Tuning an antibody against a thioredoxin family protein

The target is a thioredoxin family protein from Sulfuricurvum sp., possibly a single domain of it. The site spans the loop carrying its paired cysteines, neighbouring loops, and parts of nearby helices and a strand.

The target sequence: MFKYFVGLVCGVSLFAANIEVTSYDNVKKAIKNSSKYSVVVLGNDPCPFCKITMESVKKLDQKYNEKAQFFYINLDFNEEARSDYSVFATPNVLFFSADGKLLEQKIGGLNEIGFAKKIDSFGSK

The starting antibody Fv: VH: QVQLQQSGAELVKPGASVKISCKASGVTFTDYIYNWVKQRPGKGLEWIGQINPRYDLTNYNGKFKGKATLTADKSSSTAYMQLSSLSSEDSAVYFCARVLGKGSPHGMAYWGQGTSVTVSS VL: DIQMTQTTSSLSASLGDRVTISCRASQDIDGQLNWYQQKPDGTVKLLIYYASYLQSGVPSRFSGSGSGTDYSLTISNLEQEDIATYFCQQDYNGKGTFGGGTKLEIK

The predicted pose of the binder on its target:
């Protein structure tokens, strides 16, 4: 989690997308009440590709915050999410429409270009 | 120190089955995914499939469905691959390999020494 | 299914050379590509993961690059111990497909 601060800012671009580390229960509520697409990274630790995937979200242009909200769920503390999405291995990336419909479950992670492509494609439909 | 110790060489007849073991040490076995890879003499590497022992889940290369069966024994920290209905095309070295990170399918960071299977008529 | 192509099956170079090994995917794999080294004795090591990240303990003369469908492994300042076969592998779709390999020999 990172915000605009006077003082120490580490690893956060003030003009980039934000990703919220949270629980599965909170994500379900946020998706249900959303007017945006939702992007959910399912990860755990140790998981280098989960870290790469999270950093890729943080590199996305700030404009993507207007189109989507971004979440990270640690499956070690959210077994229901692992079960509900039959996660074999981490990371997985879930994409939800504004009305909460699962559009895609990507097995594995994505880099910045991959996230941008996915998010841009959903607006064309 | 992470180590994957595979069972010894097998000489088997056509039509038989063989079960190869891969014992993991230096890690919490259920935290990682284990892959199996085939290499015929003088040929490249071919991915067979993987097992996640935490959830007892498998994922196979379609070419090896029906040929390979992956299992794991948590109590002995050992992954297994059984090859059935052996033919000469199954003569190869078989590697087990552990992924780089907990629960991640990417990057096979630790490899066993390989197990040679020779199918002789 | 995603296919991985290493068009150069064998390559000879001199000690100290800069060597580049290429790998092409049949579709965009978003950088989800790994590089492996197999020594003549058969031992296999991971060199590069996610196209460009260097595995712990791998010498910095190894580097990876590429995006989309085209990827490269570069060895700067080639050393004797680099005699090996190099394999790329995609893991974009949950399957671990390997390329055919590139055998590197020292003149």
């Amino acid at each position: 989690m990172f915000k605009y601060f006077v003082g120490l800012v580490c690893g956060v671009s003030l003009f980039a997308a934000n990703i919220e580390v949270t629980s599965y229960d909170n994500v379900k509520k946020a998706i249900k009440n959303s007017s945006k697409y939702s992007v959910v990274v399912l990860g755990n630790d140790p998981c280098p590709f989960c870290k790469i995937t999270m950093e890729s979200v943080k590199k996305l242009d700030q404009k993507y915050n207007e189109k989507a909200q971004f979440f990270y769920i640690n499956l070690d503390f959210n077994e229901e999410a692992r079960s509900d999405y039959s996660v074999f291995a981490t990371p997985n990336v879930l994409f939800f429409s504004a009305d909460g419909k699962l559009l895609e479950q990507k097995i594995g992670g994505l880099n910045e270009i991959g996230f941008a492509k996915k998010i841009d494609s959903f607006g064309s439909k | 120190q992470v180590q994957l110790q595979q069972s010894g060489a097998e000489l088997v007849k056509p039509g038989a089955s063989v079960k190869i073991s891969c014992k993991a040490s230096g890690v919490t076995f259920t935290d990682y995914i284990y892959n199996w890879v085939k290499q015929r003499p003088g040929k490249g590497l071919e991915w067979i499939g993987q097992i996640n022992p935490r959830y007892d889940l498998t994922n196979y290369n379609g070419k090896f469905k029906g040929k390979a069966t992956l299992t794991a024994d948590k109590s002995s920290s050992t992954a297994y691959m059984q090859l059935s209905s052996l033919s000469s095309e199954d003569s190869a070295v078989y590697f087990c390999a552990r992924v780089l990170g907990k629960g991640s399918p990417h990057g096979m960071a630790y490899w066993g020494q390989g197990t040679s299977v020779t199918v002789s008529s | 299914d995603i296919q991985m192509t290493q068009t150069t099956s064998s390559l000879s170079a001199s000690l100290g050379d800069r060597v580049t090994i290429s790998c092409r995917a049949s579709q965009d794999i978003d950088g989800q590509l790994n590089w492996y080294q197999q020594k003549p004795d058969g031992t296999v090591k991971l060199l590069i993961y996610y196209a460009s990240y260097l595995q712990s303990g791998v010498p910095s003369r190894f580097s990876g690059s590429g995006s989309g469908t085209d990827y490269s492994l570069t060895i700067s300042n080639l050393e004797q111990e680099d005699i090996a076969t190099y394999f790329c592998q995609q893991d974009y779709n949950g399957k671990g497909t390997f390329g055919g390999g590139t055998k590197l020999e020292i003149k």

HC and LC mark the antibody's heavy and light chains, each numbered sequentially. Every structure and outcome here is computed, and none is measured. Each round mutates the parent sequence, the best design so far.

Do HC S104R and HC G107S strengthen binding? In CDR-H3, S104 rests against target F49, which G107 only grazes. No, predicted binding weakens sharply. No reliable pose emerges, though added bulk may crowd the loop against F49.

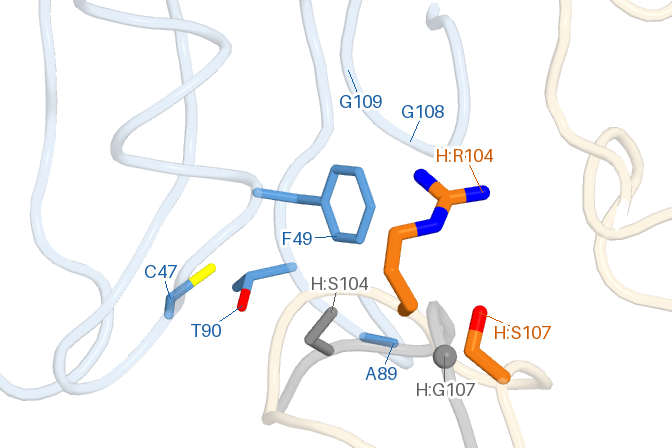
HC S104R and G107S near target F49, T90 and G108, with old side chains gray, new ones orange and target residues blue. Each close-up shows one of several predicted models, with close polar atoms joined by dashes; the text follows the consensus of the predictions, so the two can differ.

Should HC H106W and LC D30Q be avoided? HC H106 skims target G108 and G109, while LC D30 contacts target L110. Yes, as a pair they lower predicted binding. The pose is uncertain, but tryptophan may fit poorly against the backbone of those glycines.

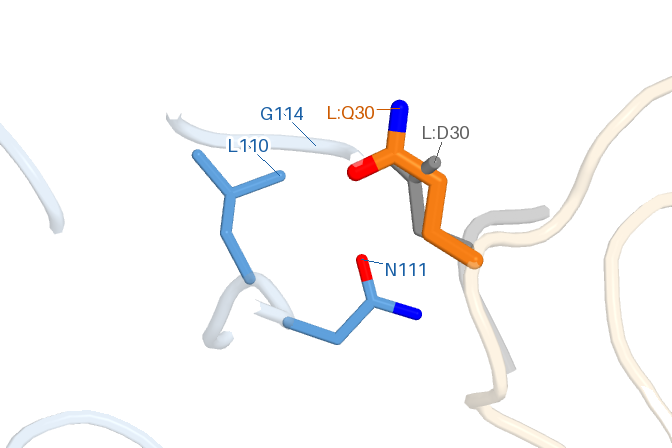
LC D30Q near target L110, N111 and G114.

Are HC Y32W and HC Y55F favourable or unfavourable? Y32 brushes target P46, and Y55 lies against target R82. Unfavourable, the prediction says. Both positions stay aromatic, and without a dependable pose the cause remains open.

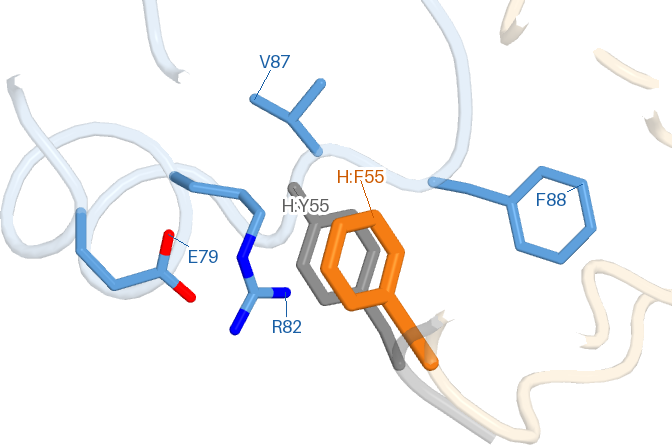
HC Y55F near target E79, R82 and F88.

How do HC T58I and LC Y92I affect recognition? HC T58 hardly reaches target F88, and LC Y92 leans on target K106. Predicted recognition suffers badly. The antibody cannot be placed with confidence, but isoleucine may be a poor substitute for a flat ring beside lysine.

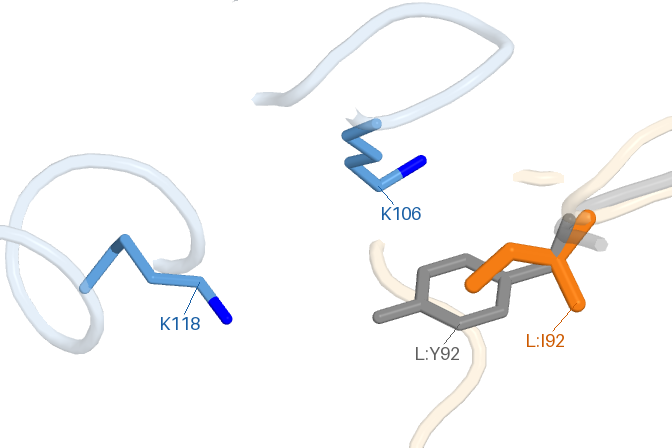
LC Y92I near target K106 and K118.

True or false: would HC I33M and HC T58R boost affinity? I33 sits against target F88 and A89, with T58 at the fringe of F88. False, computed affinity falls steeply. The pose is unresolved, although losing a compact, branched side chain at either position could unsettle this patch.

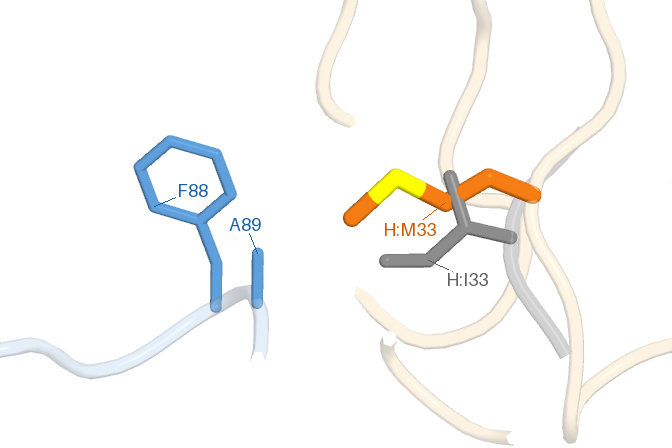
HC I33M near target F88 and A89.

Do HC I33F and HC K102Y tighten binding? I33 contacts target F88 and A89, while K102 hydrogen-bonds to the backbone of target D45 and P46 and forms a salt bridge with D76. No, predicted binding is much weaker, with no trustworthy pose. Tyrosine cannot keep that salt bridge, but I33 has now been replaced in two losing pairs, so either mutation may be responsible.

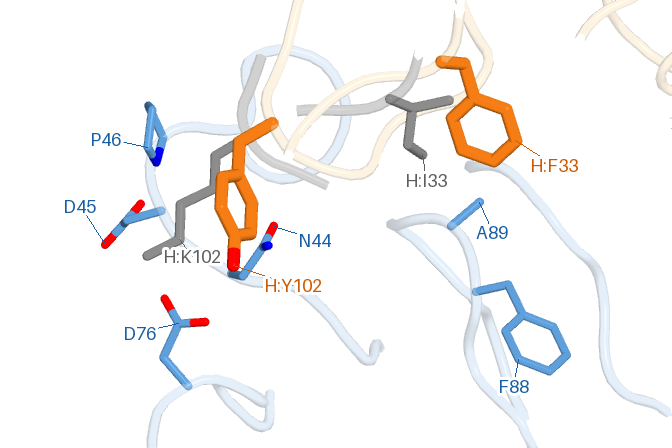
HC K102Y and I33F near target D45, P46, D76, F88 and A89.

Should we avoid HC N52W with HC G101Y? N52 contacts target F88 and hydrogen-bonds to its backbone, while G101 lightly touches target P46 and P48. Yes, predicted binding drops a long way, leaving the pose in doubt. Tryptophan may be too large to preserve asparagine's backbone bond.

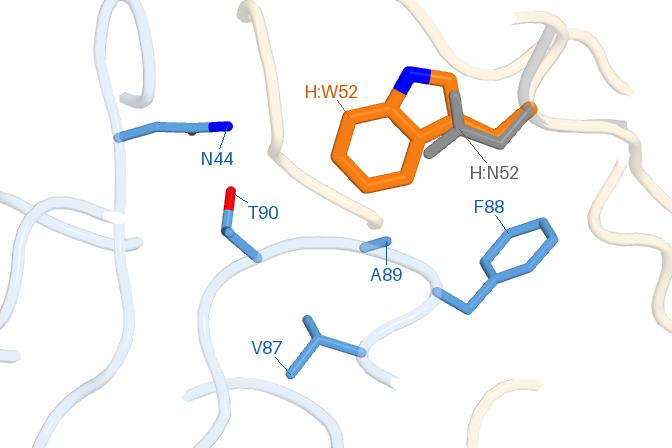
HC N52W, laid onto the earlier design's pose, near target V87, F88 and A89.

Are HC V99N and HC P105T helpful or harmful? V99 has no consistent target contact, and P105 rests on target A89. Helpful, by prediction, and this becomes the parent sequence. T105 keeps the A89 contact and adds a backbone-to-backbone hydrogen bond with target T90, plausibly because replacing proline frees an amide and relaxes the loop. N99 stays off the target, though it could help indirectly.

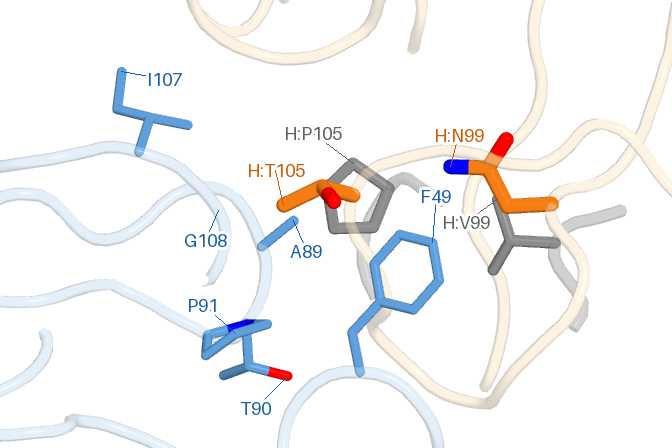
HC P105T and V99N, shown with target A89, T90 and P91.

What do HC Q50W and LC Y50F do to recognition? HC Q50 contacts target F88, while LC Y50 covers target F49 and I52 and hydrogen-bonds to the backbone of L110 and N111. Modelled recognition suffers. LC F50 keeps the greasy contacts but lacks the hydroxyl for those bonds. HC W50 still meets F88 but seems to displace its neighbours, since HC I33, N52 and N59 lose their packing there.

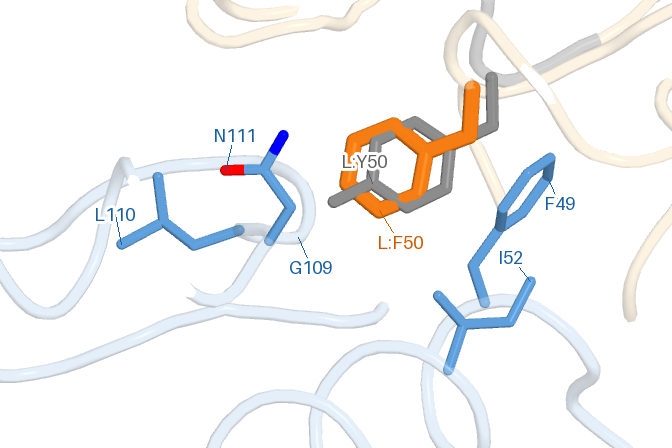
LC Y50F near target F49, I52, L110 and N111.

Is it true that HC L57A and LC Y92L raise affinity? HC L57 touches target F88, and LC Y92 lies along target K106 with a backbone hydrogen bond to it. False, predicted affinity goes down. HC A57 still reaches F88, but HC N59 lets go, and LC L92 scarcely meets K106. As with isoleucine earlier, an aliphatic side chain seems not to replace this tyrosine.

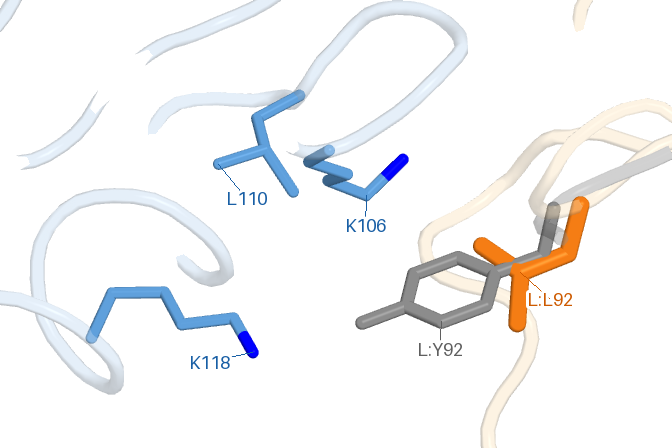
LC Y92L near target K106, L110 and K118.

Do LC D30F and LC G31D bring stronger binding? D30 contacts target L110 and hydrogen-bonds to the backbone of N111, while G31 makes no lasting contact. Yes, stronger binding is predicted, and both mutations enter the parent sequence. F30 spreads over target N111, I113, G114 and K117, and D31 hydrogen-bonds to N111. A ring covering the helix surface, with a polar partner alongside, apparently outweighs HC T105 losing its A89 and T90 contacts.

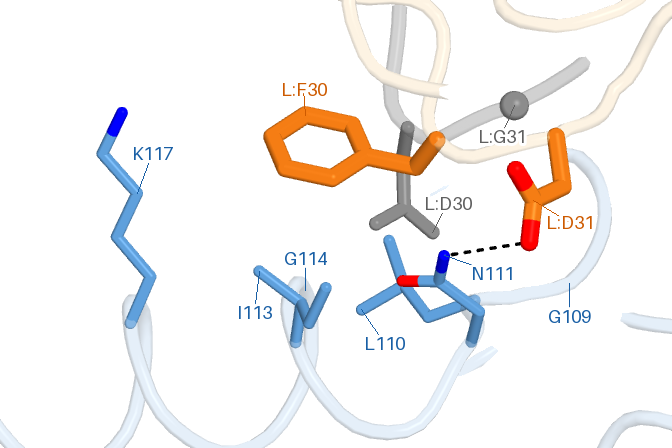
LC D30F and G31D near target N111, I113, G114 and K117.

Are HC Y32H and LC D31S best avoided? HC Y32 grazes target P46, and LC D31 hydrogen-bonds to target N111. Yes, computed binding drops. HC H32 loses its slight contact, while LC S31 keeps the bond. LC Q32 and D91 lose contacts, but HC T105 regains others, so the contacts offer no clear explanation.

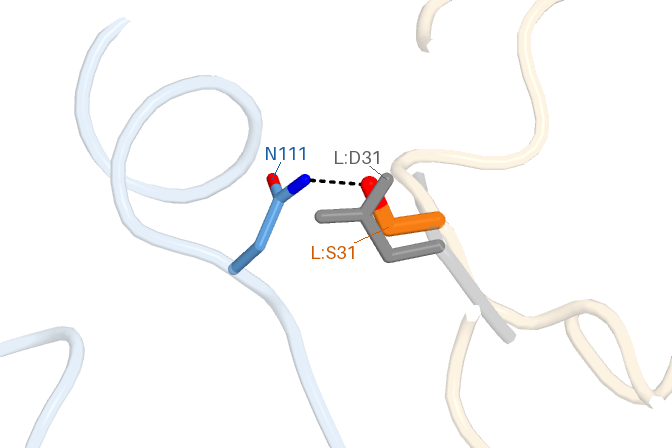
LC D31S beside target N111.

Are HC G107F and LC Y50M favourable or unfavourable? HC G107 skims target F49, while LC Y50 covers target F49 and I52 and hydrogen-bonds to the L110 backbone. They are predicted to be unfavourable. LC M50 keeps the packing but, like phenylalanine, loses the bond. HC F107 reaches F49 as LC Y49 and D91 lose it, suggesting competition for space.

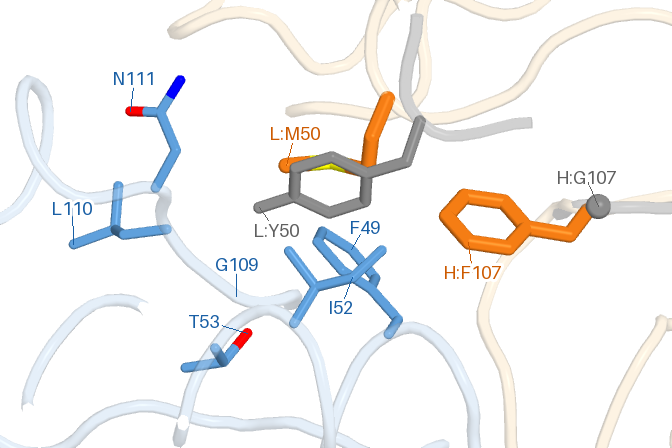
LC Y50M and HC G107F near target F49, I52 and L110.

How does recognition respond to HC G101F and LC Y49W? HC G101 brushes target P46 and P48, while the framework residue LC Y49 contacts target P48, F49 and I52. Predicted recognition improves, giving a new parent sequence. The pose shifts: HC F101 settles on P48 and F49, LC W49 only grazes F49, and HC R54 gains a salt bridge with target D76 as HC L100 and K102 give up contacts. The new ring plausibly suits this hydrophobic patch, which would point to N52W, or tyrosine's hydroxyl, as the trouble in the earlier G101Y round.

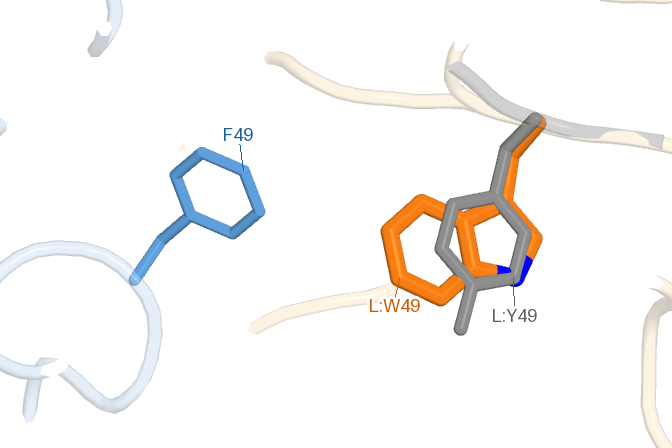
LC Y49W near target F49, with the old binder laid onto the new pose.

True or false: would HC H106L and LC Q32N increase affinity? HC H106 contacts target F49 and G108, LC Q32 hydrogen-bonds to target K106, and both bond to the backbone of G109. False, predicted affinity declines. HC L106 retains only F49, LC N32 loses its bonds, and HC R54 loses its hold around target D45 and D76. Leucine lacks a polar group and asparagine is shorter than glutamine, which probably leaves G109 without partners.

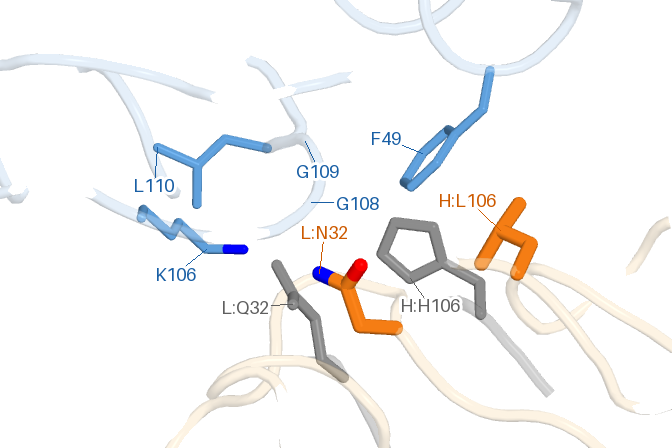
HC H106L and LC Q32N near target F49, K106 and G109.

The best design carries HC V99N, G101F and P105T with LC D30F, G31D and Y49W. It has a confidently modelled interface and is predicted to bind far better than the start.

Its sequence: VH: QVQLQQSGAELVKPGASVKISCKASGVTFTDYIYNWVKQRPGKGLEWIGQINPRYDLTNYNGKFKGKATLTADKSSSTAYMQLSSLSSEDSAVYFCARNLFKGSTHGMAYWGQGTSVTVSS VL: DIQMTQTTSSLSASLGDRVTISCRASQDIFDQLNWYQQKPDGTVKLLIWYASYLQSGVPSRFSGSGSGTDYSLTISNLEQEDIATYFCQQDYNGKGTFGGGTKLEIK

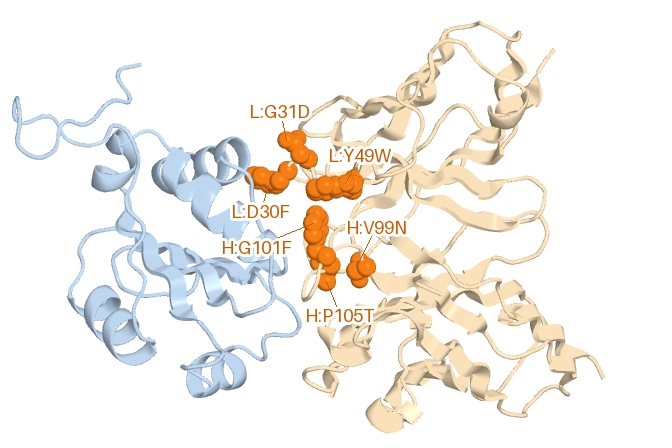
The final complex, with the target pale blue, the binder pale orange and side chains that differ from the start as orange spheres.

So what does this target want? Mutations came in pairs, so individual credit is tentative, but the predictions favour aromatic rings at HC 101, over target P48 and F49, and at LC 30, along the helix bearing target G114 and K117. They favour keeping HC I33, Q50, N52, L57 and N59 around target F88, and tyrosine at LC 92 beside target K106.

The modelled interface also relies on polar partners: HC G103 and S104 for target T90, HC H106 and LC Q32 for G109, and LC Y50 and D31 for N111. Salt bridges join HC R54 to target D76 and LC D28 to target K117. The predictions argue against crowding F88, enlarging HC 104 or 107, and trading a hydrogen-bonding side chain at LC 50 or HC 106 for a greasier one.